# A minibinder sheet against a Collinsella thermal regulator

The starting design was a 93-residue minibinder that laid its β-strands against the lineage-specific thermal regulator protein of Collinsella.

Target sequence: MTPSQMLKGVLEGCVLALIGRGETYGYELVGALAACGLPGIAEGTLYPLLMRLEKKGFIASVYRESEVGPRRKYYRITEAGAEEVASFAEEFANLSIVVERALGASQADASNAPEAPGVNDRSEMEGHHA

Starting binder sequence: MIKRMSLKLFREGKTLYADAEIETPEGKIKAKNIAIVYRKEKNKIVVFIPYGILWIERRPLKNGRAVQEVNFQGKRYRVEITKDRIDLELLED

Modelled complex:
Amino acid sequence: MTPSQMLKGVLEGCVLALIGRGETYGYELVGALAACGLPGIAEGTLYPLLMRLEKKGFIASVYRESEVGPRRKYYRITEAGAEEVASFAEEFANLSIVVERALGASQADASNAPEAPGVNDRSEMEGHHA
Amino acid sequence: MIKRMSLKLFREGKTLYADAEIETPEGKIKAKNIAIVYRKEKNKIVVFIPYGILWIERRPLKNGRAVQEVNFQGKRYRVEITKDRIDLELLED
């Protein structure tokens, strides 16, 4: 099964962010996506995405010897990729606010505003643009 | 939860990377080639770590280091930056 159109719009940014946390390989990425709440993203879905990220210059690949198996193709993020993740994070945070307001104006009144502080609470107070 | 994290910085080409040792209540974790990016227009250092993205104000080094406090995922950390390391330590209230 392919992901929904909404997920397709953000999956590239999510994968890139996961690679930015440290170099990794395709099978490990499947596990990392599942841990983020996206189980069932198959390697067949990831491979074209990884090729696209590499062609854009956002990741680079190397072969490394594995202590437990055959050599693997590892991916690590480039400076351009890291800049792209930072932009994606800011853009998604803004989009999330927009979507919540649209949905909250019709339904969120019963649930009230979220109380949990986010990672970026202090950063936003330091004058970041929305 | 991160109790302590030590980032050893190195440059490869134009990209600044770090190899990290991260202490958690469950044990130590290692990560290789974490990207470190300076966003000039925001004067922020961006660090991608296993638990998310850490945004640190870039400050001039004084006596070889810069120290600040950051809030990350609801917890307070002391961050110390030198020319070749970034270190985080959980601050307990």

Binder strand 3 ran alongside target residues G20 to E23, with a backbone hydrogen bond from binder K32 to target E23. The binder's E12, T15 and Y17 met the target between R76 and E79. Binder V37 and F48 rested on the helix carrying target A82 and V85, while binder R39 and K42 paired with its glutamates.

The structures and outcomes described here were all computed, and no affinity was measured. Each variant was built on, and compared with, the best design up to that point, called the template.

## Strand 3 and the target around G20 and E23

K32->Q + Q68->E left predicted affinity about the same, and the template was kept. Glutamine at binder position 32 removed a positive charge near target R64 and no longer lay against target E23, but the backbone hydrogen bond to E23 survived, as suits a bond that uses no side-chain atoms. Binder position 68, on strand 6, had no lasting contact in either form. Elsewhere, binder R39 gained a hydrogen bond to target S87.

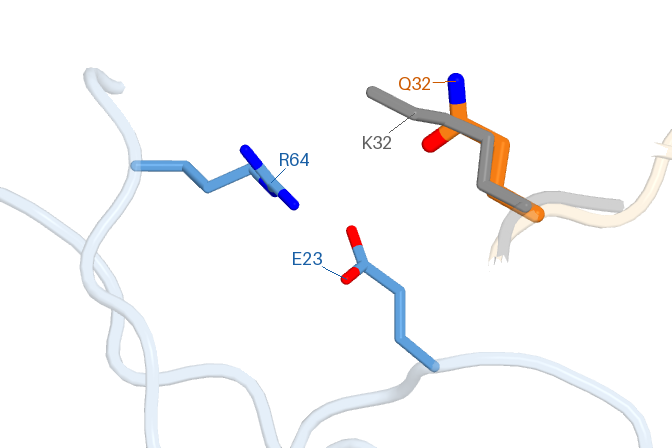
K32->Q beside target E23 and R64, with the old side chain in gray, the new one in orange and target residues in blue. Throughout, dashed lines are the polar contacts of just the one model drawn; only those that persist from model to model count as bonds in the text.

N33->A + A35->G produced a large increase in predicted affinity and became the template. Binder A33 gave up the asparagine's hydrogen bond to target E23 but still touched target E23 and R76. Binder A35 had only grazed target G20, I77 and A82, whereas glycine formed a backbone-to-backbone hydrogen bond with G20. Binder T15 also settled against target T78. Removing the methyl group at position 35 plausibly let the main chains approach, although neither replacement was tested alone.

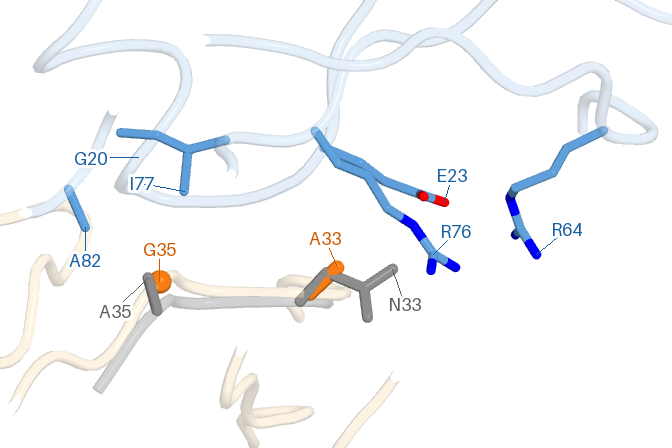
N33->A + A35->G among target G20, E23, R64, R76, I77 and A82.

## The sheet over the target helix

With R39->N, predicted affinity decreased. The binder's arginine had stretched over target E83 and A86 and formed salt bridges with target E83 and E90. Asparagine, short and neutral, made no persistent contact, which suggested that this acidic helix face called for length and positive charge. The template retained R39.

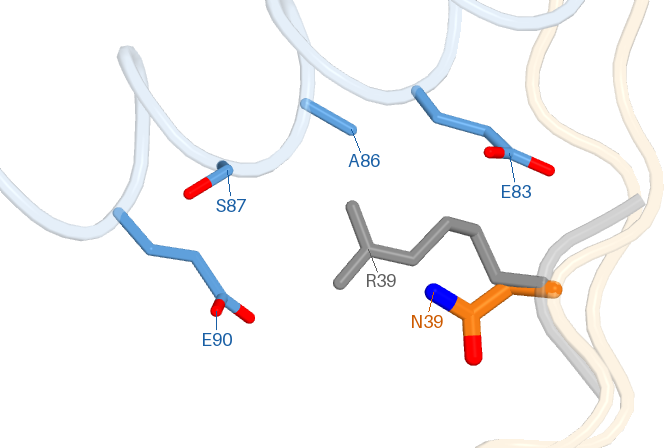
R39->N opposite target E83, A86, S87 and E90.

F48->W, on strand 4, also decreased predicted affinity and was dropped. Tryptophan kept the phenylalanine's contacts with target G20, A82 and V85 and added R21 and A86, but binder R39 lost its salt bridge to target E83. The larger ring may have disturbed the fit around it, so that touching more of the target brought no benefit.

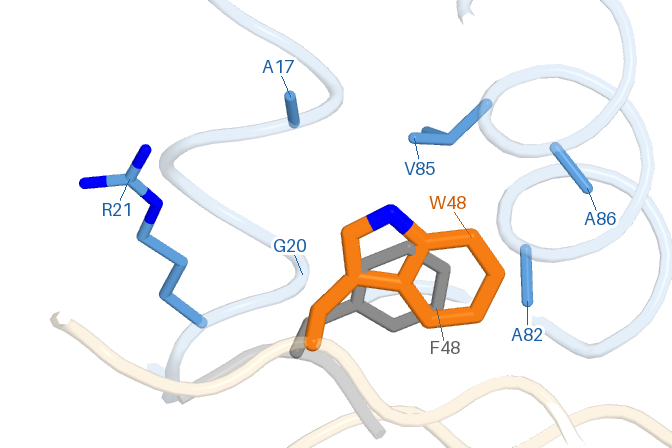
F48->W with target A17, G20, R21, A82, V85 and A86.

Predicted affinity decreased with K32->Q + I53->S, leaving the template as it was. Binder Q32 preserved the lysine's interactions with target E23. On strand 5, serine lost the light touch that isoleucine had made with target V85, and the binder shifted. Since K32->Q had been tolerated earlier, the likelier cause was a small polar residue facing a nonpolar patch.

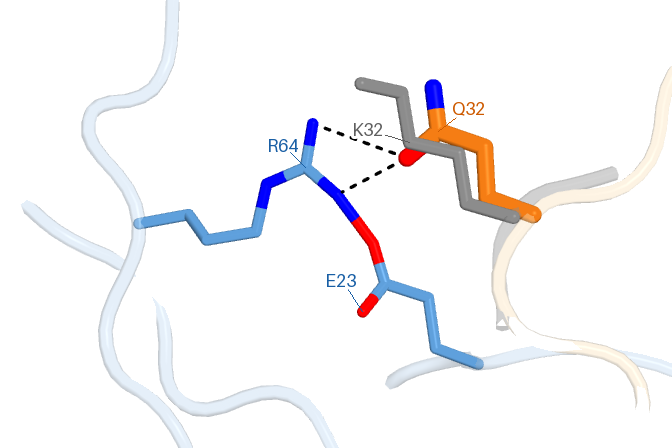
K32->Q next to target E23 and R64.

F48->I + I53->L increased predicted affinity, and both replacements entered the template. In a shifted pose, binder I48 covered target G20, A82 and V85, as phenylalanine had, and also reached R21. Binder L53 sat against target V85 and A86, where isoleucine had only brushed V85. These aliphatic side chains on neighbouring strands seemed to fit the helix's small nonpolar residues better, though their contributions could not be separated.

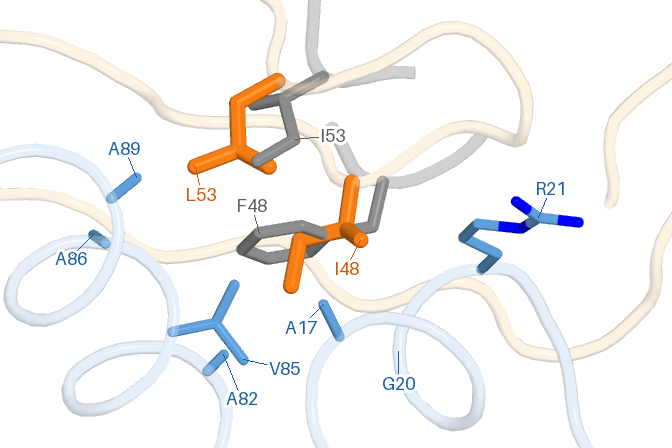
F48->I + I53->L facing target A17, G20, R21, A82, V85, A86 and A89.

Y38->R decreased predicted affinity and was not kept. The tyrosine, on binder strand 3, had scarcely reached target E83, and arginine found no stable partner despite the nearby glutamates. Meanwhile binder W55 lost its contacts with target A86 and E90. The effect was probably indirect, perhaps passing through the binder's own sheet.

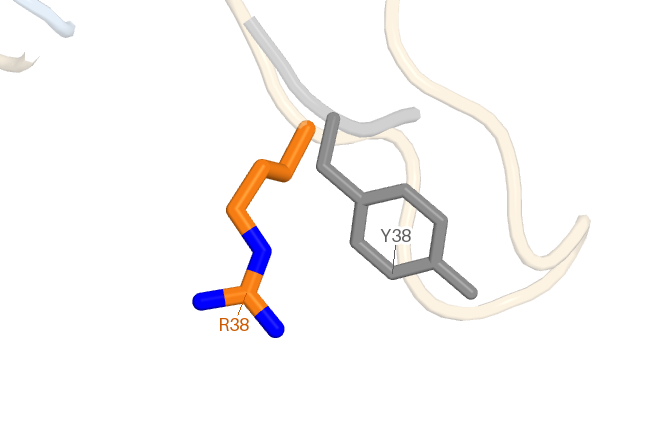
Y38->R, with no target residue near enough to be drawn.

I49->W brought a large decrease in predicted affinity, so isoleucine stayed. Both side chains at this strand 4 position made only glancing contact with target R21, and the contacts therefore did not explain the loss. The binder did move, possibly to accommodate the bulky ring.

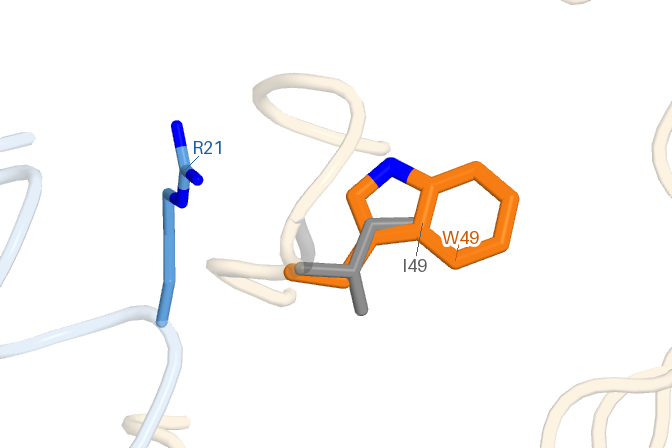
I49->W near target R21, with the old binder laid onto the new pose.

For E12->W + G35->S, predicted affinity decreased sharply, and the variant was discarded. In the template, binder E12 had formed a salt bridge with target R76, and binder G35 had bonded to the backbone of target G20. The variant could not be placed reliably on the target, so its contacts were unknown. Tryptophan removed a complementary charge, and serine added a side chain where the backbones had met. Either could have been responsible.

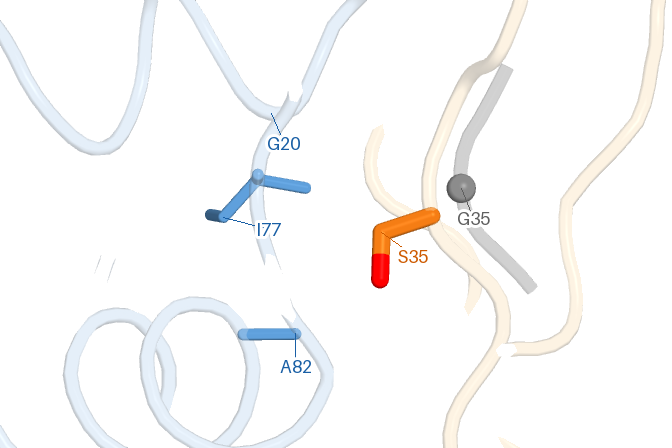
G35->S with target G20, I77 and A82.

L53->F greatly decreased predicted affinity, and leucine remained. The ring still met target V85 but exchanged A86 for A89, a turn farther along the helix. As the pose shifted, binder R39 lost its packing and salt bridge with target E83, and binder W55 came away from target A86. Phenylalanine appeared too bulky to sit here without displacing its neighbours.

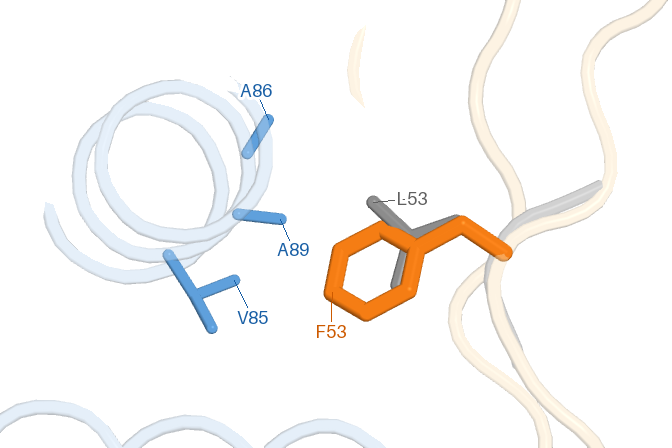
L53->F by target V85, A86 and A89, with the old binder superimposed on the new pose.

V37->I + L53->V gave a decrease in predicted affinity and was set aside. Binder I37 added target E79 to the valine's contacts with A82 and E83. Binder V53, however, only skimmed target V85 and A89, where leucine had rested on V85 and A86. Binder T15 also lost its hydrogen bond to target E79, and binder R39 its contact with target A86. Valine may have been too short at position 53, or isoleucine too large at 37.

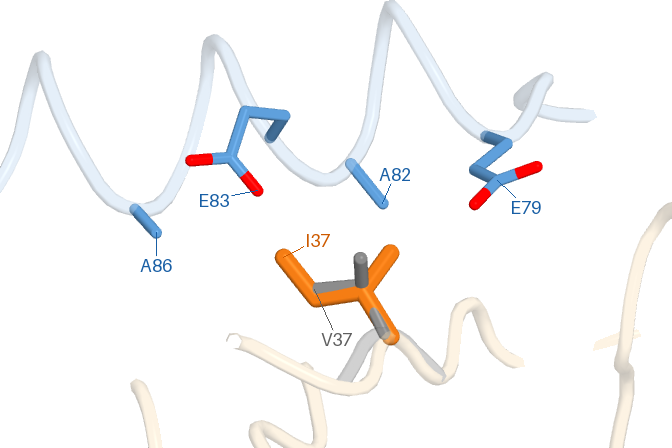
V37->I with target E79, A82, E83 and A86, the old binder overlaid on the new pose.

Predicted affinity likewise decreased with A33->S + L53->V, and the template stood. Binder A33 had by now touched only target R76, and serine added packing and a hydrogen bond with target E23. Binder V53 met target A89 in place of V85 and A86, the pose shifted, and binder R39 parted from target E83. The shared valine was a reasonable suspect in this variant and the preceding one, although it was never isolated.

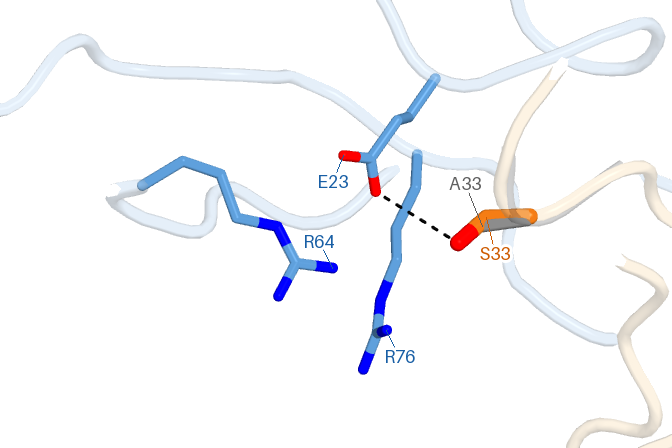
A33->S with target E23, R64 and R76, the old binder laid onto the new pose.

## The helix from E79 to E90 and the binder's periphery

T15->S, on strand 2, increased predicted affinity and was carried into the template. Serine kept the hydrogen bond to the backbone of target E79 and, lacking threonine's methyl group, no longer leaned on target T78. The binder adopted a different pose, in which its R39 paired with target E90 but not E83. The smaller side chain may have permitted a better overall seating, but the local contacts alone did not account for the gain.

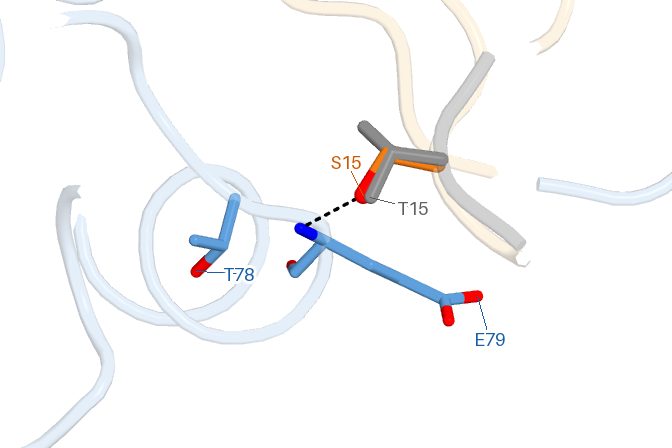
T15->S beside target T78 and E79, with the old binder superimposed on the new pose.

R39->D + K42->L led to a large decrease in predicted affinity and was not adopted. Binder R39 and the loop residue K42 had each formed a salt bridge with target E90, and R39 had also lain across target A86. Neither new side chain engaged the target, and the pose shifted. Losing the positive charges while placing a negative one near an acidic surface was the likely cause, in keeping with R39->N.

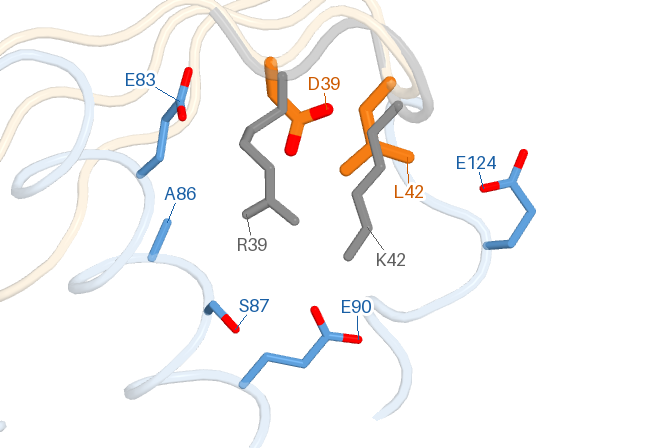
R39->D + K42->L with target E83, A86, S87, E90 and E124.

After T82->S, predicted affinity was essentially unchanged, and the template kept threonine. This binder position, on strand 7, had no sustained contact with the target before or after, although the pose moved.

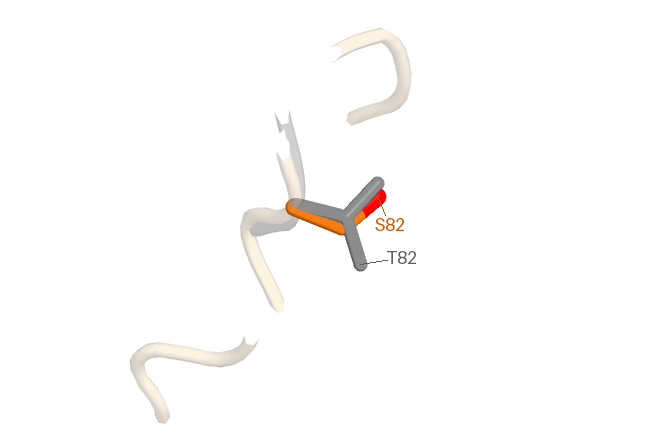
T82->S on the binder, with no target residue close enough to show.

K32->T + L53->M decreased predicted affinity and was not retained. Binder T32 maintained the backbone hydrogen bond and packing with target E23, and binder M53 touched target V85 and A86 just as leucine had. The pose shifted, but the unchanged partners offered no explanation. Flexible methionine may have fitted less snugly, though a cost from threonine could not be excluded.

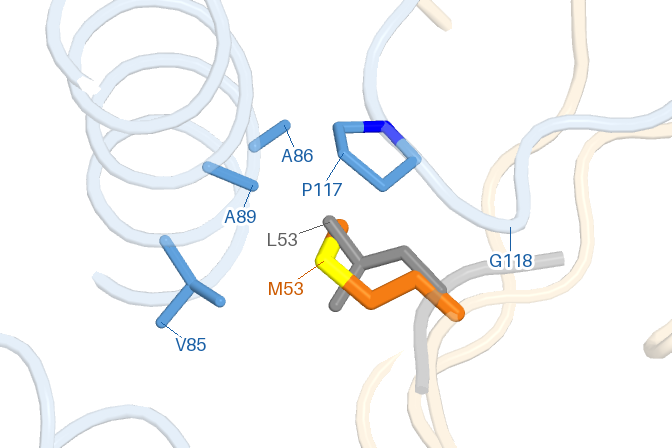
L53->M with target V85, A86, A89, P117 and G118.

## The interface as a whole

The best design was the T15->S variant, which carried T15->S + N33->A + A35->G + F48->I + I53->L relative to the start. Its predicted affinity had increased greatly, and its interface was modelled with confidence.

Final binder sequence: MIKRMSLKLFREGKSLYADAEIETPEGKIKAKAIGIVYRKEKNKIVVIIPYGLLWIERRPLKNGRAVQEVNFQGKRYRVEITKDRIDLELLED

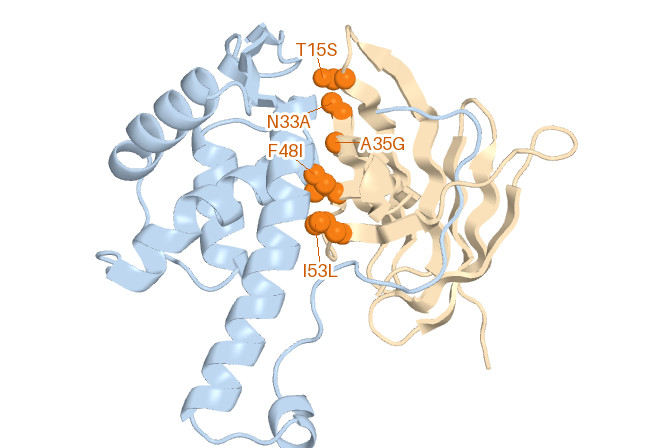
The whole final complex, with the target in pale blue, the binder in pale orange and side chains that differ from the start as orange spheres.

The predictions favored a binder whose strand 3 bonded backbone to backbone with target G20 and E23. Glycine at binder position 35, together with alanine at 33, suited that close approach, while position 32 kept its backbone bond with each side chain tried. Nearby, the best design paired acidic E12 with target R76, laid Y17 against that arginine, and offered the small hydroxyl side chain of S15 to the backbone of target E79.

Over target A82, V85 and A86, the predictions favored aliphatic side chains of moderate size, namely binder V37, I48 and L53, with W55 alongside. They also favored long, positive side chains at binder positions 39 and 42, within reach of target E90. The changes they argued against, all on the binder, were tryptophan at 48 or 49, arginine in place of Y38, a short neutral or acidic residue at 39, and departures from leucine at 53, most clearly to phenylalanine.